Reading a nanobody interface: variants against a Methanobrevibacter protein adenylyltransferase

The target is a protein adenylyltransferase from Methanobrevibacter, and the sequence used here may be only one domain of it. Enzymes of this kind transfer AMP from ATP onto proteins.

Target sequence: MIQVSPDEMEIIINIIQKHAKNCKVLIFGSRLKGNNKKFSDLDLAFICNEGLGLKRRINLDIKFEESDLPYKVDVVDYNEASKEFKKIIDEKNKKIWDNSG

The binder is a nanobody, a single antibody domain that reaches its target mainly through three loops, CDR1, CDR2 and CDR3. Residues are numbered sequentially along each chain, not by an antibody scheme.

Starting design: QVQLVESGGGLVQAGGSLRLSCAASGFTLSNAYVWWYRQAPGKEREWVAAIFLPYGTTWYADSVKGRFTISRDNAKNTVYLQMNSLKPEDTAVYYCNVWRVLSSGTLRTYWGQGTQVTVSA

This is the structural model for those sequences.
């Protein structure tokens, strides 16, 4: 179950649409499992056609930090994640954005 | 002309069920979010349930989890909210809200006019 309010999702999606073109975005981690605390991190994995890349990852980190979200957003470039971390993401995730096509 | 029309509301006894519909015309429900909200008299509008249509990803407010289910019928260009085990506190006007993702990546937001749900004790 996803523990993100509509107002929070609007902020997230507006940042993603502007700064992460050609990507699919997944929620994983504690907020997917429903055992999060109110201010625990939100874990987002970005699967992009040629990778997210460092420049976009840094910019996303900045935009999420500057936003009105009540928690930190951890931005993960799926293409650069270790094989073991990819398995964690792949085992349990929810897709929330697709602008890859 | 883009339009969203909710239907399926009515009067039901506590413990009963209703199925709400959100039917879109003027565009195809495809790359979009569909949100269900409700608003009781004198209260702020609150979120109830959501679906991200490309993947069928759903999530629910804690107050309705396990009782409400969101689904869709692509052929009818419609999203449904199945409401089971209804309680008097579910009484409200229910609205669908669509965040349509255009091919440019731009979001367009549309609201329906609402459908009344009344749950008697």

Every structure and every binding outcome here is a computed estimate; nothing has been measured in the laboratory.

In the starting model, the nanobody sits across a target surface built from the first loop, the helix after it (Pro6 to Gln17) and a strand near the far end (Lys94 to Asp98). From CDR1, binder Tyr33 packs on target Ile13 and its side chain hydrogen-bonds to the backbone of Ile96, while binder Trp35 covers Pro6 and Met9. From CDR2, binder Phe52 and Tyr55 lie on the strand, and Trp59 reaches Ile2 and Met9. From CDR3, binder Trp99 packs on Met9 and Glu10, Val101 on Trp97, and Leu107 on Ile13, Gln17 and Trp97.

Each variant is compared with the reference, meaning the best design so far. The starting design is the first reference.

What happens when F52A trims a large aromatic in CDR2 to a small side chain?
Result: The predicted effect is neutral, and the reference stays as it is. Phe52 packs on target Lys95, Ile96 and Trp97, whereas Ala52 makes no steady contact. Binder Asn31 and Tyr55 also lose hydrogen bonds to Asp98, but Tyr55 gains packing on Ile96, and Trp35 and Trp47 gain packing on Ser5. These gains may offset the losses.

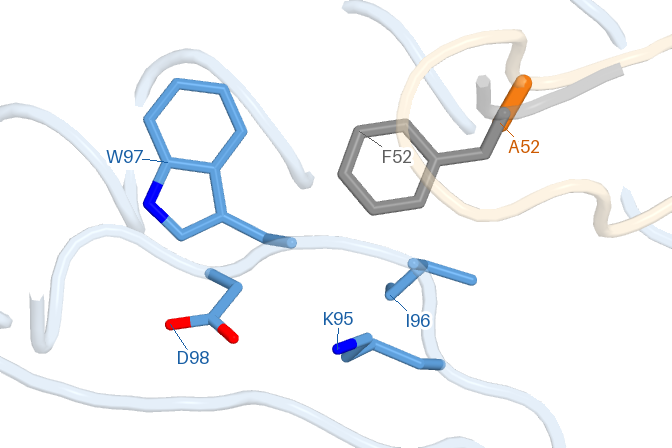
Close-up of F52A near target Lys95, Ile96, Trp97 and Asp98, with the old side chain gray, the new one orange and the target's residues blue. In every panel, a dashed line is a polar contact in that particular model; the discussion ignores those that don't recur across predictions.

Does G105L, which gives a bare CDR3 position a greasy side chain, help?
Result: The predicted effect is negative, and the mutation is dropped. Gly105 only grazes target Gln17 and Trp97. With Leu105 the model finds no reliable placement, so there are no new contacts to read. Perhaps there is little room here for a bulky side chain.

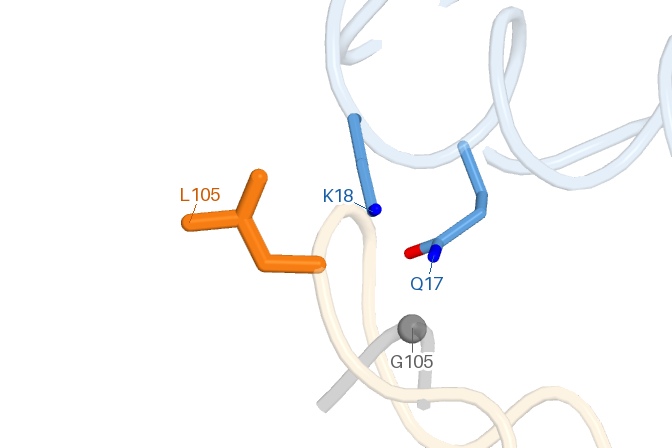
Close-up of G105L near target Gln17 and Lys18.

How does W99N, a swap of a large CDR3 aromatic for a small polar residue, fare?
Result: The modelled interaction gets much weaker, and the reference is unchanged. Trp99 packs on target Met9 and Glu10, and the variant has no dependable pose to replace that contact. Asparagine probably offers too little hydrophobic surface for Met9.

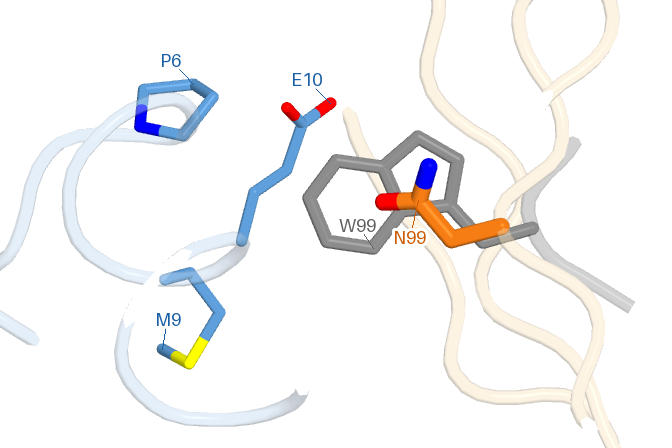
Close-up of W99N near target Pro6, Met9 and Glu10.

Can histidine stand in for the CDR1 tyrosine in Y33H?
Result: No; a predicted loss follows, and Tyr33 is kept. Tyr33 combines packing on target Ile13 with a hydrogen bond to the backbone of Ile96. His33 is smaller and more polar, which may suit Ile13 less well, but the variant's placement is too uncertain to show what replaces those contacts.

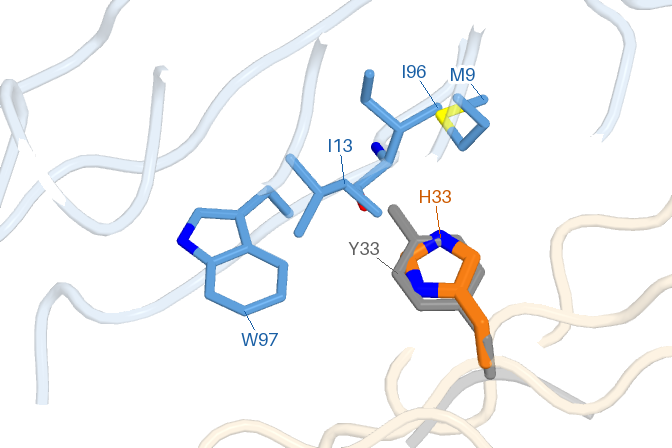
Close-up of Y33H near target Met9, Ile13, Ile96 and Trp97.

Does a long, flexible side chain suit CDR3 position 105, as in G105M?
Result: This mutation is predicted to weaken binding, and it is not carried forward. Gly105 has only slight contact with target Gln17 and Trp97, and Met105 yields no trustworthy pose. As with leucine, the added bulk may be the difficulty.

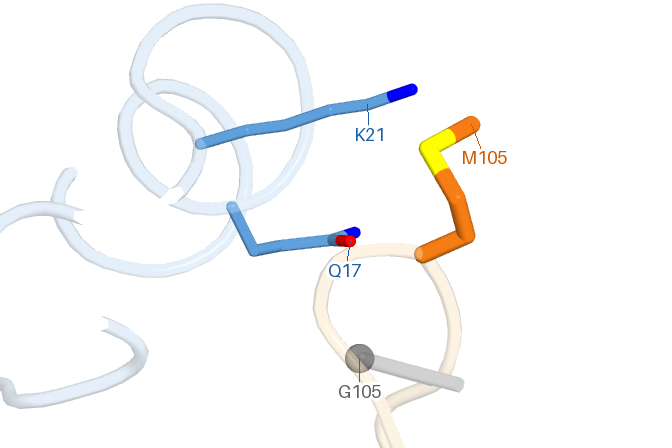
Close-up of G105M near target Gln17 and Lys21.

What if F52G strips the CDR2 position bare while G105E puts a negative charge in CDR3?
Result: There is a large predicted loss, and both mutations are dropped. Phe52's packing on target Lys95, Ile96 and Trp97 and Gly105's light touch on Gln17 and Trp97 have no reliable counterpart in the variant. The two mutations cannot be separated, though a side chain larger than glycine at 105 again coincides with a loss.

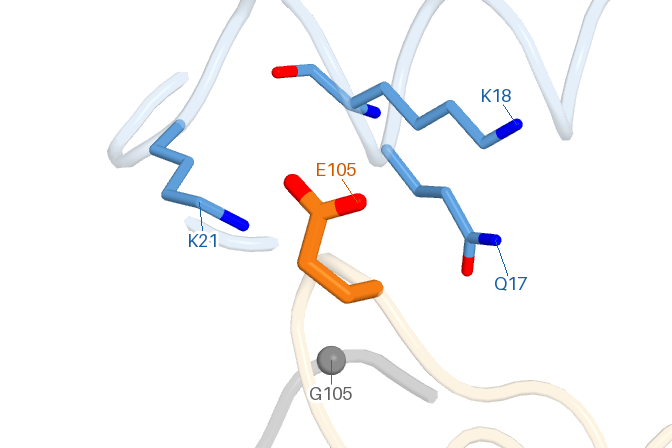
Close-up of G105E, laid onto the earlier design's pose, near target Gln17, Lys18 and Lys21.

What do F52A in CDR2 and W99L in CDR3 do together?
Result: The modelled interaction gets much stronger, and this variant becomes the reference. Ala52 makes no steady contact, while Leu99 keeps Trp99's packing on target Met9 and Glu10 with a smaller hydrophobic side chain. Binder Tyr55 now packs on Ile96 and Trp97 as well, and its hydrogen bond moves from the side chain of Asp98 to the backbone. Trp35 gains Ser5, while Asn31 loses its hydrogen bond to Asp98 and Trp47 loses Pro6. F52A alone was neutral, so W99L probably matters, either by itself or in combination.

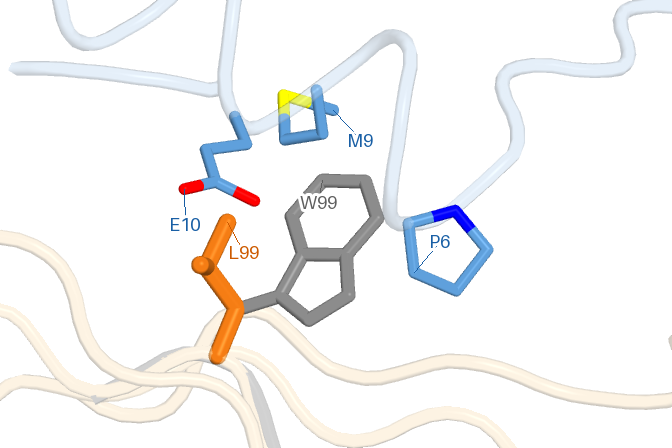
Close-up of W99L, with the old binder laid onto the new pose, near target Pro6, Met9 and Glu10.

How much depends on the CDR2 tyrosine removed by Y55A?
Result: A great deal, by this estimate: the predicted effect is strongly negative, and Tyr55 stays. It packs on target Lys95, Ile96, Trp97 and Asp98 and hydrogen-bonds to the backbone of Asp98. Ala55 keeps only Lys95, and new packing of binder Trp59 on Ile2 does not make up for it. The likely reason is the loss of both aromatic surface and a hydrogen bond.

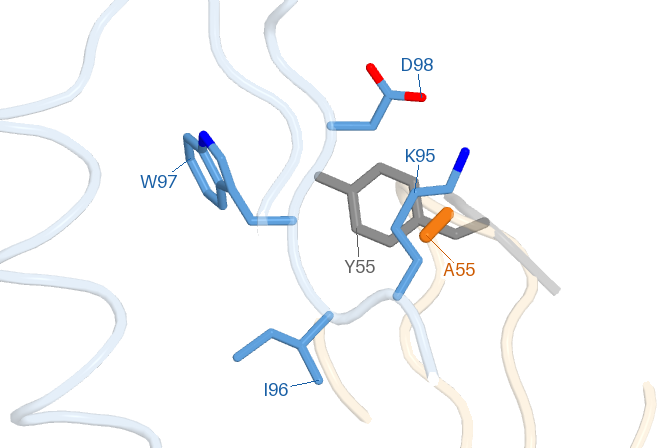
Close-up of Y55A near target Lys95, Ile96, Trp97 and Asp98.

Is packing alone enough if Y33F in CDR1 and Y55L in CDR2 are made together?
Result: Apparently not; the pair brings a predicted loss, and the reference stands. Phe33 still packs on target Met9 and Ile13, and Leu55 still packs on Lys95, Ile96, Trp97 and Asp98. What disappears is Tyr33's hydrogen bond to the backbone of Ile96 and Tyr55's to the backbone of Asp98. Neither new side chain can form hydrogen bonds, which may explain the loss, though the share of each is unknown.

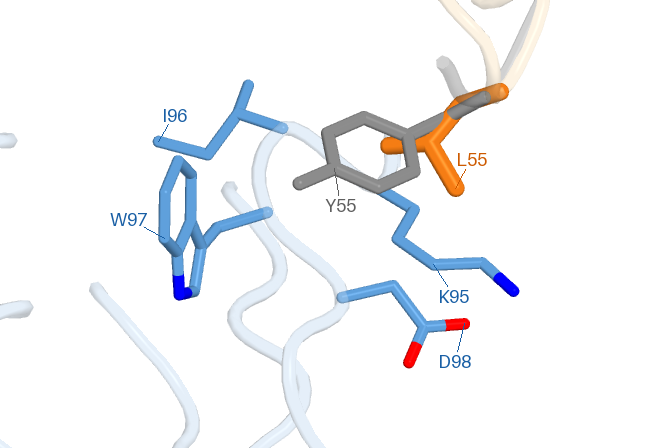
Close-up of Y55L near target Lys95, Ile96, Trp97 and Asp98.

What follows from W35I in CDR1 combined with L99N in CDR3?
Result: The modelled interaction becomes far weaker, and neither mutation is kept. Trp35 hydrogen-bonds to the backbone of target Val4 and packs on Ser5, Pro6 and Met9, while Leu99 packs on Met9 and Glu10. The variant has no pose worth interpreting. Both changes reduce hydrophobic surface near Met9, a plausible cause, but their effects cannot be divided.

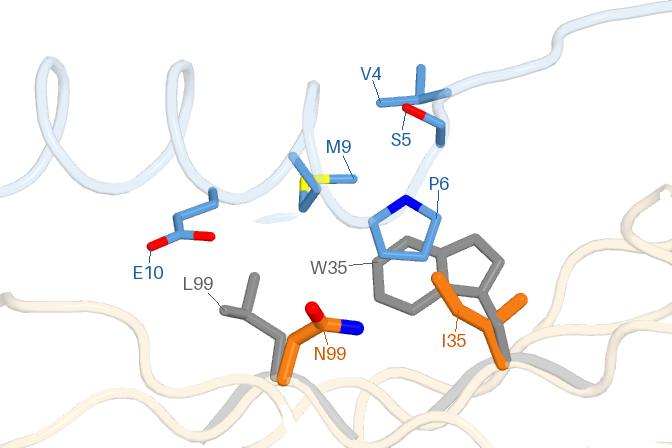
Close-up of W35I and L99N, laid onto the earlier design's pose, near target Val4, Ser5, Pro6, Met9 and Glu10.

Do two isoleucines in CDR3, V101I and T109I, change the picture?
Result: Together they are predicted to strengthen binding, and the variant becomes the reference. Thr109 hardly meets target Glu10, whereas Ile109 packs on Pro6, Asp7 and Glu10. Val101 packs on Trp97, while Ile101 only grazes Ile13, Gln17 and Trp97. Binder Trp47 gains Ile2, and Trp59 loses Met9. The added hydrophobic surface at 109 is the clearest new contact, but neither mutation is tested alone.

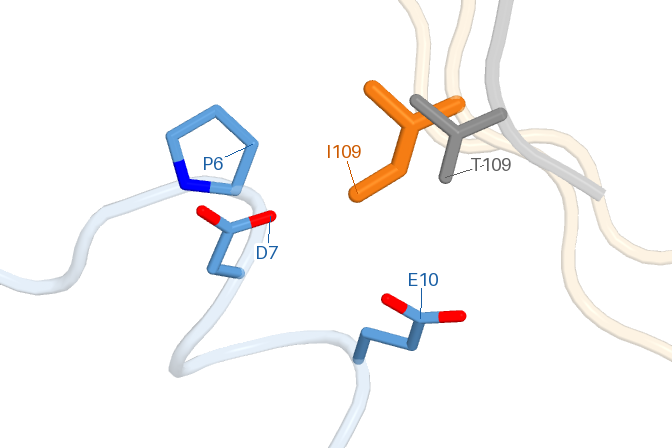
Close-up of T109I near target Pro6, Asp7 and Glu10.

Does T58K, a positive charge in CDR2, work alongside G105L in CDR3?
Result: The predicted effect is negative, and both are dropped. Lys58 keeps the hydrogen bond that Thr58 makes through its own backbone to target Lys94. Gly105 likewise uses its backbone to hydrogen-bond to Gln17, but Leu105 loses this and packs on Lys18 instead. That lost bond may contribute, as may the like charges of Lys58 and Lys94.

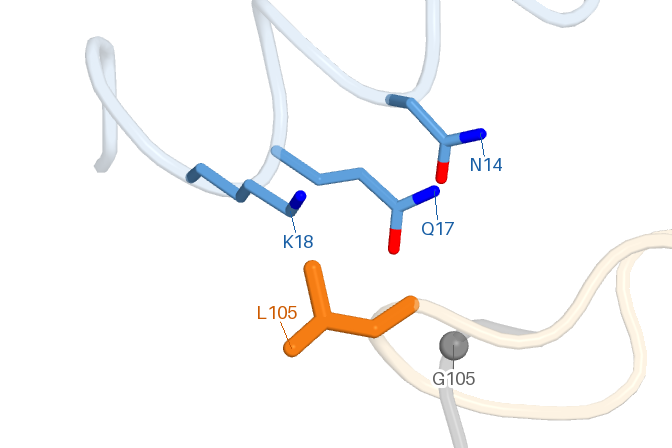
Close-up of G105L near target Asn14, Gln17 and Lys18.

Can a polar, non-aromatic side chain serve at 55, with Y55Q in CDR2 joined by G105L in CDR3?
Result: A large predicted loss rules the pair out, and the reference holds. At stake are Tyr55's packing on target Lys95 to Asp98, its hydrogen bond to the backbone of Asp98, and Gly105's backbone hydrogen bond to Gln17. No credible pose shows what becomes of them. Glutamine lacks tyrosine's aromatic ring, a possible cause, but G105L clouds the reading.

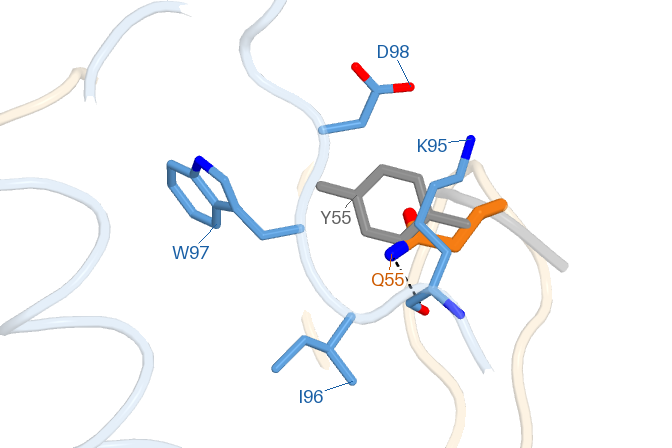
Close-up of Y55Q near target Lys95, Ile96, Trp97 and Asp98.

What does L53V, a slight trim in CDR2, do?
Result: It brings a predicted gain, and Val53 joins the reference. Neither Leu53 nor Val53 makes a steady contact with the target, so the contacts do not explain the improvement.

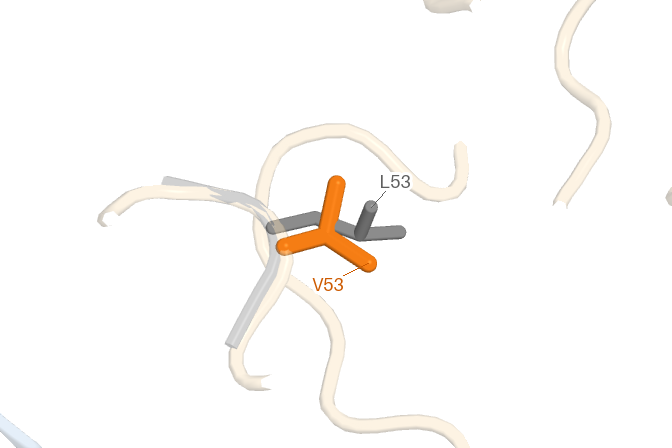
Close-up of L53V, with no target residue close enough to be drawn.

How do L99Q and I109L, both in CDR3, perform together?
Result: The modelled interaction weakens greatly, and both are rejected. Leu99 packs on target Met9 and Glu10; Gln99 instead packs on Pro6 and hydrogen-bonds to its backbone. Ile109 packs on Pro6, Asp7 and Glu10, but Leu109 only brushes Glu10. Binder Leu107 also loses Asn14, while Trp35 gains Val4 and Trp59 gains Met9. Lost hydrophobic packing probably outweighs the new hydrogen bond, with the blame unassigned.

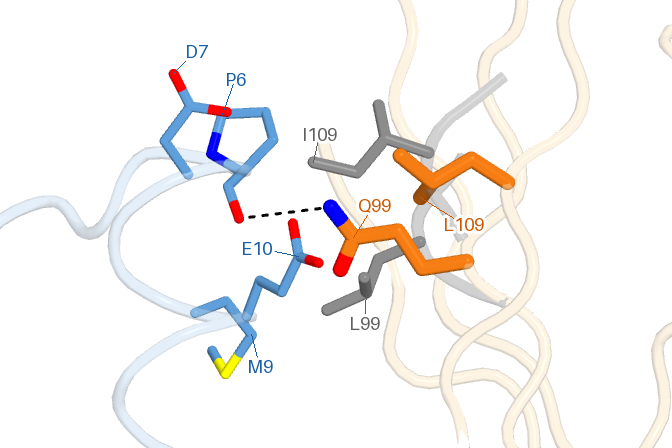
Close-up of L99Q and I109L near target Pro6, Asp7, Met9 and Glu10.

What if N97S and L99I make two modest changes in CDR3?
Result: The pair is predicted to weaken binding severely, so the reference is retained. Asn97 packs on target Pro6, and Ser97 has no steady contact. Ile99 keeps Met9 and Glu10 and adds Pro6. Elsewhere, binder Tyr33 loses Met9, Trp59 trades Ile96 for Met9, and Ile109 loses Pro6. Serine's smaller size may cost the contact at 97, but this hardly accounts for so large a drop.

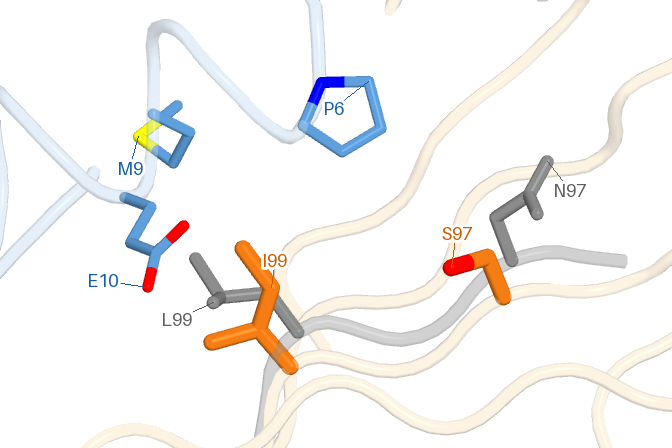
Close-up of L99I and N97S near target Pro6, Met9 and Glu10.

Can CDR2 give up two aromatics at once, through Y55G and W59L?
Result: The predicted effect is strongly negative, and both aromatics remain. Tyr55 packs on target Lys95 to Asp98 and hydrogen-bonds to the backbone of Asp98, while Trp59 packs on Lys94 and Ile96. The model gives no firm pose for the variant. Losing so much aromatic surface is a likely cause, though W59L is not isolated.

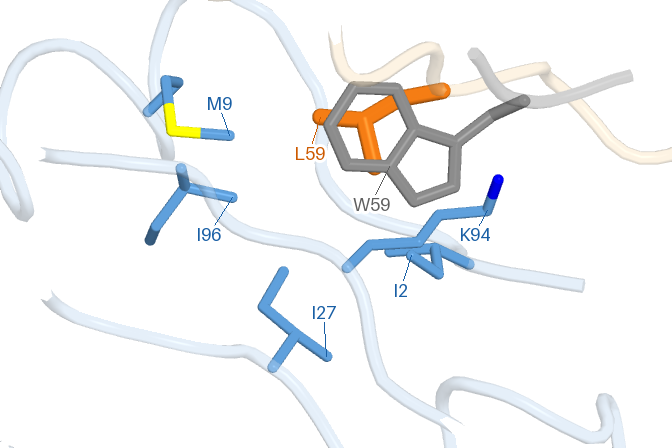
Close-up of W59L near target Ile2, Met9, Ile27, Lys94 and Ile96.

The overall best is therefore the reference that took in L53V. It carries F52A, L53V, W99L, V101I and T109I, and its predicted gain over the starting design is large.

Final design: QVQLVESGGGLVQAGGSLRLSCAASGFTLSNAYVWWYRQAPGKEREWVAAIAVPYGTTWYADSVKGRFTISRDNAKNTVYLQMNSLKPEDTAVYYCNVLRILSSGTLRIYWGQGTQVTVSA

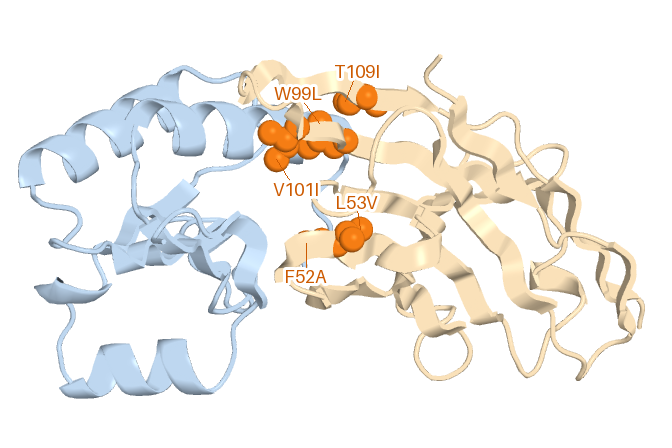
The whole final complex, with the target pale blue, the binder pale orange and the side chains that differ from the start shown as orange spheres.

What does this target want from a binder? The predictions favor a hydrophobic surface edged with a few well-placed hydrogen bonds. Tyr55 is the best-supported anchor: alanine alone costs heavily, and leucine, glutamine and glycine all lose in combinations. It offers an aromatic ring to the strand from Lys95 to Asp98 and a hydrogen bond to the backbone of Asp98. Tyr33 plays a similar double role at Met9, Ile13 and Ile96; histidine alone loses, as does phenylalanine paired with Y55L.

Against Met9 and Glu10, position 99 favors a hydrophobic side chain. Leucine appears in the best design, while asparagine and glutamine lose. Isoleucine also fails alongside N97S, so hydrophobicity may not be sufficient. Ile109 adds packing on Pro6, Asp7 and Glu10, though its benefit is never separated from that of V101I. Trp35 and Trp59 are best kept large and aromatic, and Asn97 left alone, with the caution that each was changed only alongside another residue.

Position 105 favors glycine: leucine and methionine each lose alone, and glutamate loses in a pair. Position 52 tolerates alanine, so a large side chain is not required there. Val53 helps for reasons the contacts do not show. The mutations to avoid are those that put small or polar side chains at the hydrophobic anchors, remove the tyrosines' hydrogen bonds, or add bulk at Gly105.